The binder covers a mostly helical face of a DUF4254 domain-containing protein from Betaproteobacteria, where a tryptophan and several aliphatic side chains lie among charged ones. All structures and binding effects here are computed from how a model judges the interface, and none is measured.

Target sequence: MKASELVAFHDGAAPPSREAPWPPIEENHAANAKLWDEEDLARRRHAPDAEIVANKRAIDRLNQQRNDAAERIDEAFLERFAGQLRDEARLHSETPGMIVDRLSILALKIRAMGAQAARTDANASHLAACRDKLARLREQRADLARCLDELLADCAAGRARFKAYRQFKMYNDPALNPNLRK

Starting binder, a 65-residue minibinder and the initial working design: MEEIKEFLEELAEQSILISFLLDTLDEEEFDELAEYFLEETGGDFEDEDEAMEAFFRIYDEFKEQ

The first trial is p.Asp60Trp, in the binder's fourth helix, where Asp60 forms a salt bridge with target Arg43. If it is applied, binding is predicted to go down. The model cannot place this variant reliably, plausibly because a bulky, neutral ring cannot replace the charge pairing.

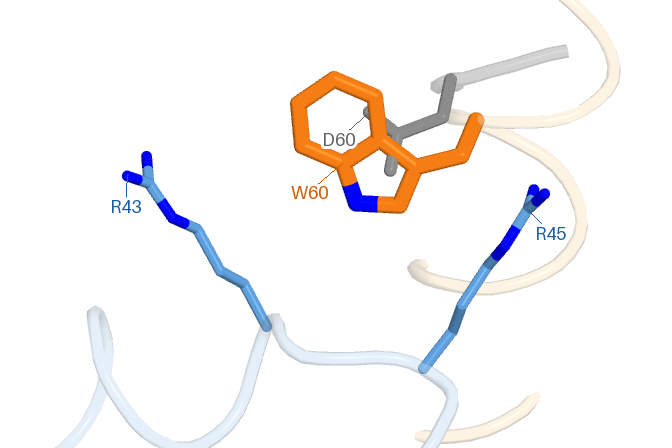
p.Asp60Trp beside target Arg43 and Arg45, with the old side chain gray, the new one orange and target residues blue. The close-ups each come from a single predicted structure, whose polar contacts are dashed; the text goes by what most predictions agree on, which may be fewer bonds.

Next is p.Leu17Met, in the second helix. Leu17 rests against target Trp36, Glu39, Asp40 and Arg43, and its backbone hydrogen-bonds to Glu39. The variant is predicted to be strongly affinity-enhancing and becomes the working design. Methionine keeps the same partners, while binder Leu21 now reaches target Arg43 and binder Phe56 reaches target Ala42. A flexible, unbranched chain probably lets the neighbors settle closer.

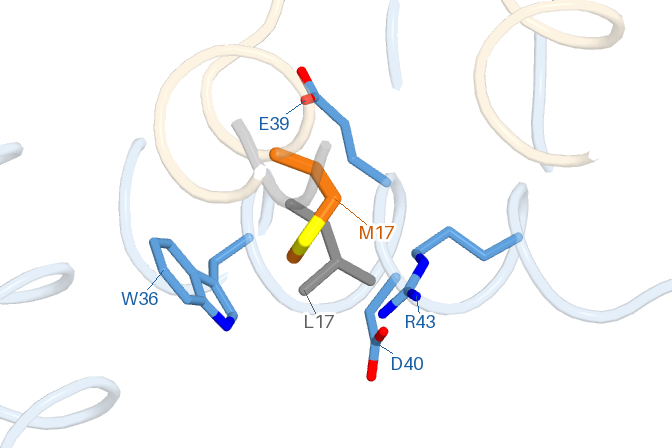
p.Leu17Met with target Trp36, Glu39, Asp40 and Arg43.

On that background, p.Leu21Glu replaces the second-helix leucine lying against target Arg43. Should it be adopted, the target is expected to be held far more weakly. Glutamate makes a salt bridge with Arg43, and binder Glu10 picks up target Tyr171, but binder Met17 loses Arg43 and binder Phe56 loses target Ala42. The ion pair apparently cannot repay the lost packing.

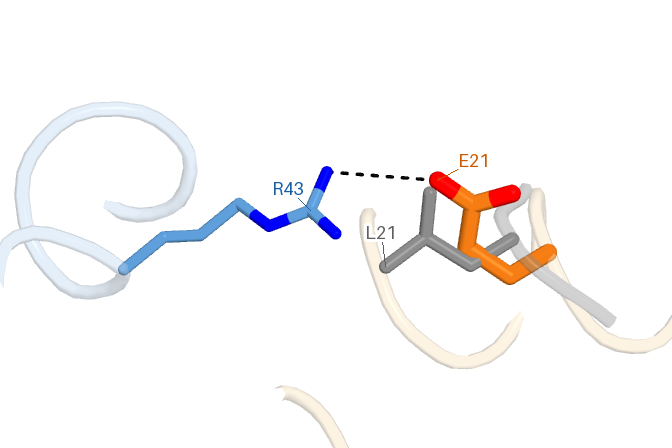
p.Leu21Glu with target Arg43.

The change p.Ser15Asp falls in the loop before the second helix, where serine hydrogen-bonds to target Glu39. The computed verdict is very unfavorable. Aspartate puts a negative charge next to Glu39, so repulsion likely replaces the hydrogen bond. Binder Phe56 also comes away from target Ala42.

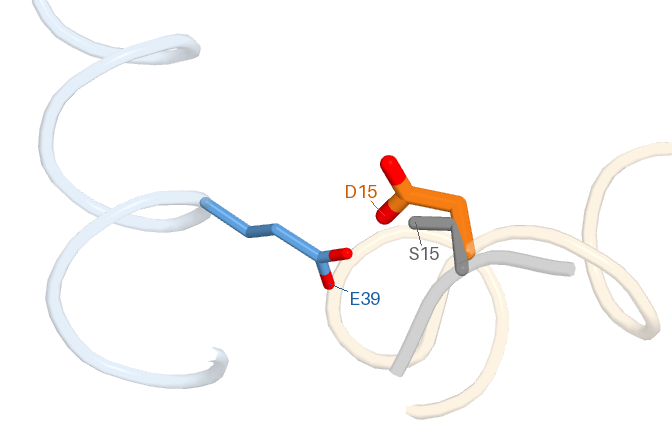
p.Ser15Asp with target Glu39.

In the first helix, p.Glu10Ile replaces a glutamate that only grazes target Asn177. It is predicted to be a wash, and Glu10 stays. Isoleucine grazes the same residue. The salt bridge from binder Glu53 to target Lys56 disappears, suggesting that this pair contributes little.

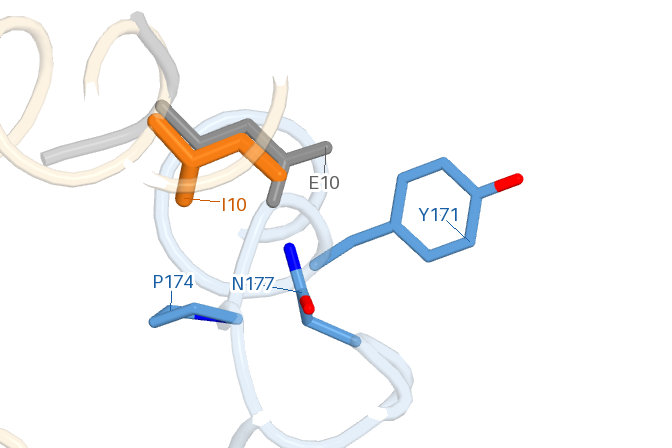
p.Glu10Ile near target Tyr171, Pro174 and Asn177.

The trial of p.Ile16Thr concerns the start of the second helix. Ile16 nestles against target Asn32, Leu35, Trp36 and Ile105, with a backbone hydrogen bond to Glu39. With this change, the modelled grip is much worse. Threonine retains Trp36, Ile105 and the backbone bond but loses Asn32 and Leu35, and binder Glu53 lets go of target Lys56. A smaller, more polar side chain probably underfills this largely hydrophobic spot.

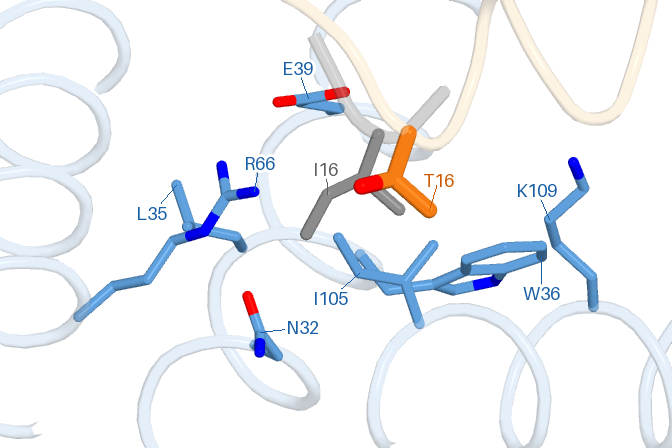
p.Ile16Thr among target Asn32, Leu35, Trp36, Glu39 and Ile105.

With p.Phe7Gln, the residue in question is a first-helix phenylalanine lying against target Asn177 and Asn179. If it is replaced this way, predicted binding stays flat, so the working design is unchanged. Glutamine makes no lasting target contact, implying that the ring adds little.

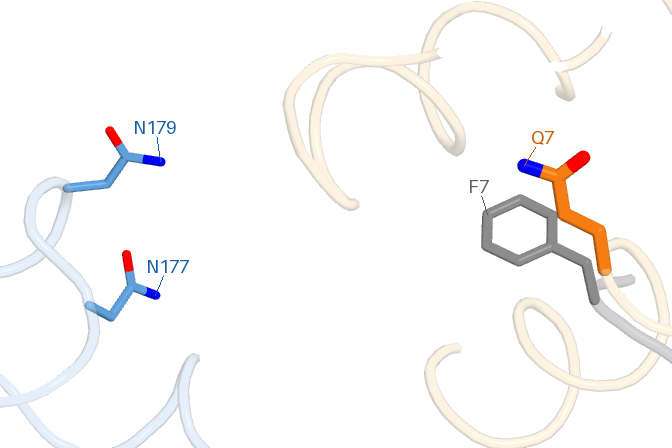
p.Phe7Gln with target Asn177 and Asn179.

Then comes p.Ser19Lys, at a second-helix serine that hydrogen-bonds to target Lys109. The variant is predicted to be sharply affinity-lowering. No trustworthy binding arrangement emerges. A long, positive side chain would likely both crowd and repel Lys109.

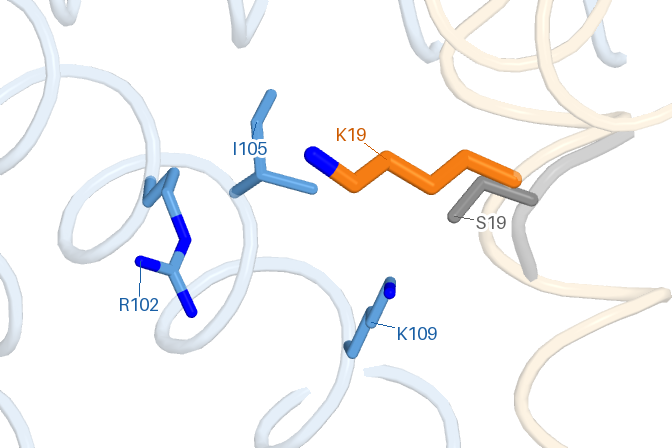
p.Ser19Lys near target Arg102, Ile105 and Lys109.

In the fourth helix, p.Phe56Lys replaces the ring that leans on target Ala42 and Arg43. Should it be adopted, the computed hold on the target becomes far weaker. The new lysine still touches Arg43 and forms a salt bridge with target Glu39, but the Ala42 contact goes, as does binder Met17's backbone bond to Glu39. The added charge pair seems to disturb a better arrangement.

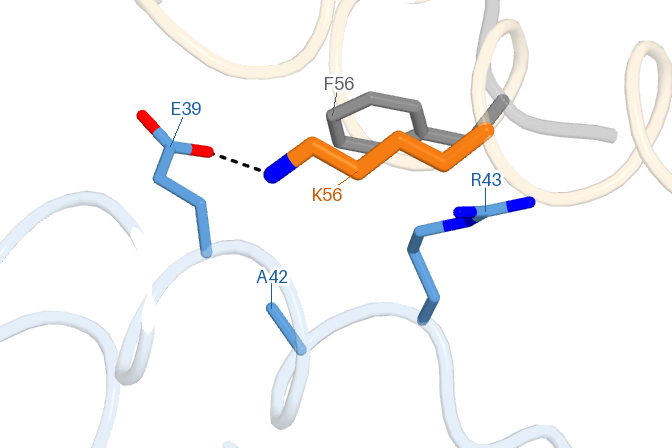
p.Phe56Lys with target Glu39, Ala42 and Arg43.

Early in the first helix, p.Glu3Phe changes a residue that just brushes target Asn179. The predicted verdict is neutral, and Glu3 stays. Phenylalanine finds no consistent partner on the target, so its hydrophobic surface presumably goes unused.

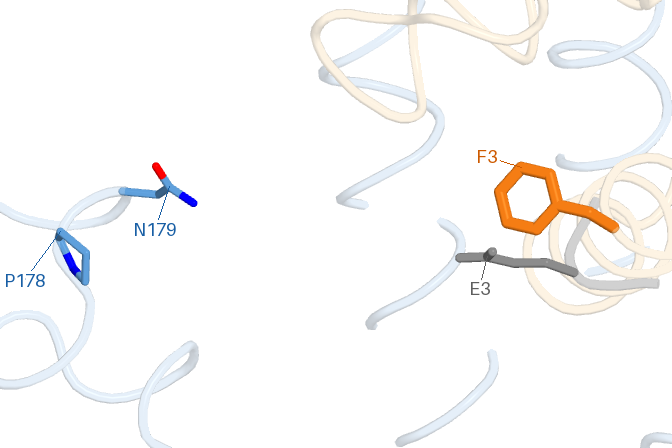
p.Glu3Phe near target Pro178 and Asn179.

The change p.Leu25His lies in the loop after the second helix, where leucine makes only glancing contact with target Lys133. It is predicted to be a major setback. Histidine has no persistent target contact, but losing so faint a touch hardly explains the effect. Leu25 may help support the binder's own fold.

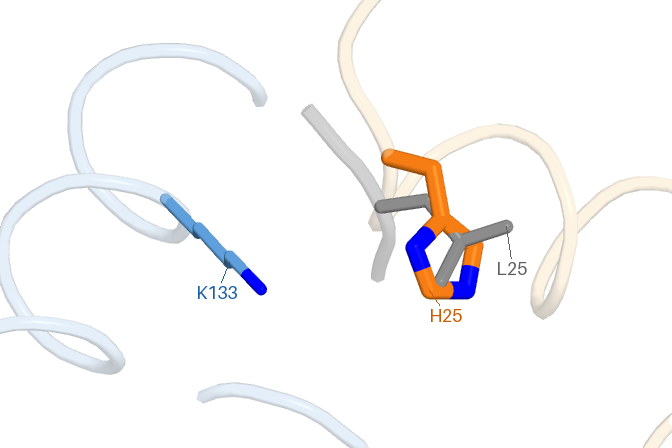
p.Leu25His with target Lys133.

The trial of p.Phe7Ser returns to the ring beside target Asn177 and Asn179. With this change, the binder is expected to grip about the same, and Phe7 is retained. Serine, like glutamine, loses those contacts, reinforcing the inference that they are dispensable.

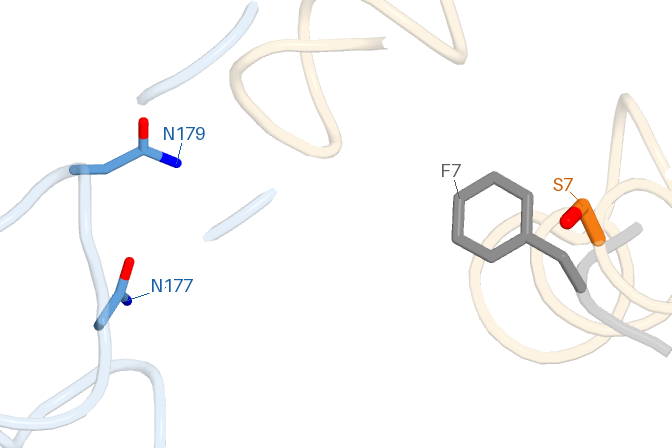
p.Phe7Ser with target Asn177 and Asn179.

Nearby, p.Ile4Phe enlarges a first-helix residue that skims target Asn179. If it is applied, modelled binding stays level, so Ile4 remains. Phenylalanine also only skims Asn179, and the extra bulk seems to find nothing to fill.

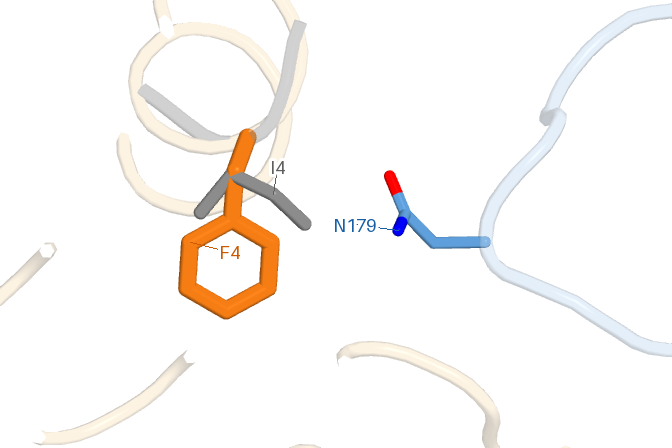
p.Ile4Phe with target Asn179.

At the end of the second helix is p.Thr24Asp, where threonine's backbone hydrogen-bonds to target Lys133. The variant is predicted to lower affinity greatly. The model finds no dependable placement for it. A backbone bond need not depend on the side chain, so the cause is unclear, though a charge near target Met113 may be poorly tolerated.

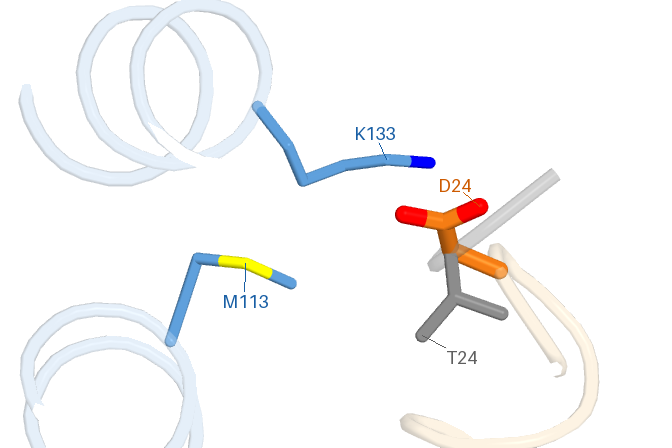
p.Thr24Asp near target Met113 and Lys133.

The change p.Ile16Lys revisits the isoleucine set against target Asn32, Leu35, Trp36 and Ile105. Should it be adopted, the target is predicted to be held much more weakly. The bound arrangement becomes uncertain. Burying a charge here would be costly, and together with threonine this points to a need for nonpolar bulk.

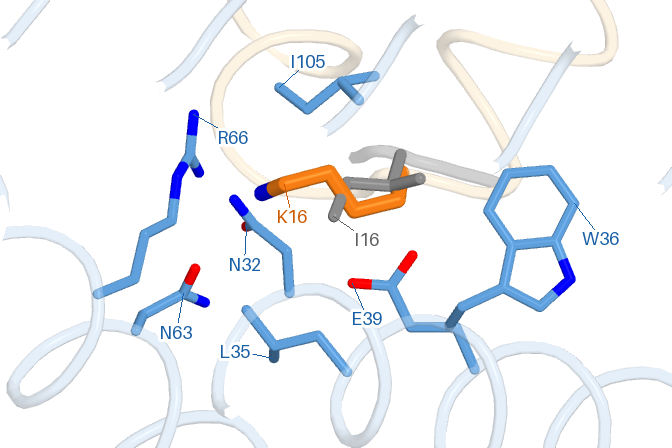
p.Ile16Lys among target Asn32, Leu35, Trp36, Glu39 and Ile105.

Next door, p.Met17Gln replaces the methionine that spans target Trp36, Glu39, Asp40 and Arg43. The computed verdict is unfavorable. Glutamine adds a hydrogen bond to the backbone of Trp36 and keeps the other contacts except Arg43, while binder Phe56 loses target Ala42. Since leucine also falls short, the site seems to favor methionine's combination of unbranched shape and nonpolar character.

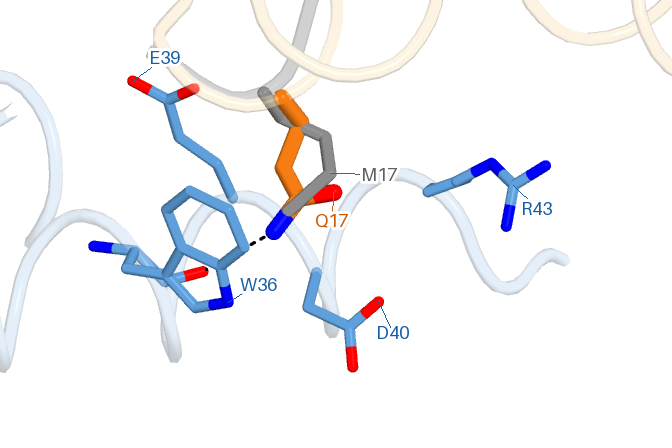
p.Met17Gln with target Trp36, Glu39, Asp40 and Arg43.

In p.Gln14Arg, the old first-helix residue sits against target Tyr171. The change is likely a wash by the model's estimate, and Gln14 stays. Arginine holds no regular target contact, and binder Thr24's backbone bond to target Lys133 is lost, so neither interaction appears essential.

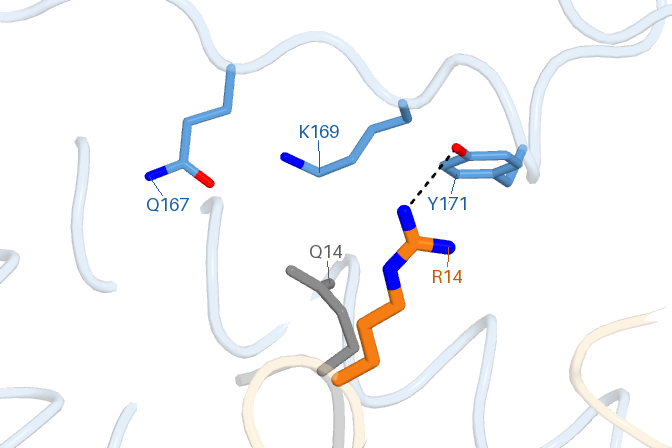
p.Gln14Arg near target Gln167, Lys169 and Tyr171.

The trial of p.Met1Asn alters the binder's N-terminal residue, which has no stable contact with the target. With this change, the binder is predicted to grip better, and it becomes the working design. Asparagine does not engage the target either, so the contacts leave the gain unexplained.

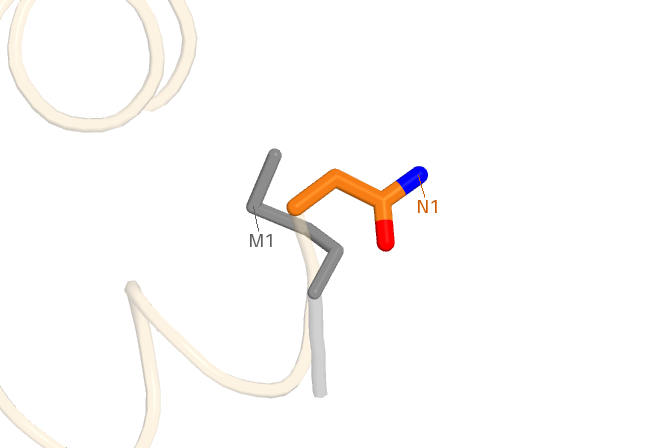
p.Met1Asn, with no target residue close enough to be drawn.

The best design overall carries p.Leu17Met and p.Met1Asn. It is predicted to bind far better than the starting binder, and its interface is modelled with confidence.

Final sequence: NEEIKEFLEELAEQSIMISFLLDTLDEEEFDELAEYFLEETGGDFEDEDEAMEAFFRIYDEFKEQ

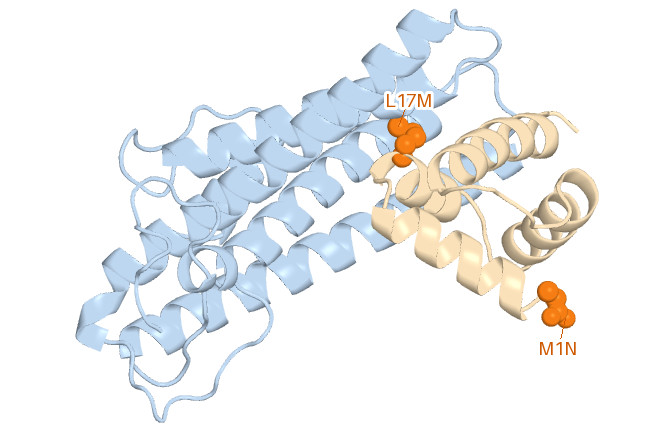
The final complex, with the target pale blue, the binder pale orange and the side chains that differ from the start as orange spheres.

For this target, the predictions favor a nonpolar core on the binder's second helix: isoleucine at 16 against target Leu35, Trp36 and Ile105, methionine at 17 reaching from Trp36 to Arg43, and leucine at 21 against Arg43. Binder Phe56 extends that packing to target Ala42. Binder Phe20 covers target Trp36, Lys109, Ala112 and Met113, although no trial tests it.

Around this core, the predictions favor small, neutral hydrogen-bonding side chains at binder positions 15 and 19, facing target Glu39 and Lys109, and an acid at 60 for target Arg43. The final model also pairs binder Asp23, Asp49 and Glu61 with target Lys109, Lys56 and Arg45 respectively, all untested. Binder Thr24 and Leu25 are best kept, whereas first-helix positions 3, 4, 7, 10 and 14 tolerate the changes tried without a predicted gain.

The predictions argue against placing like charges beside target Glu39 or Lys109, putting polar residues at binder position 16, and trading the packing at 17, 21 or 56 for a new hydrogen bond or salt bridge.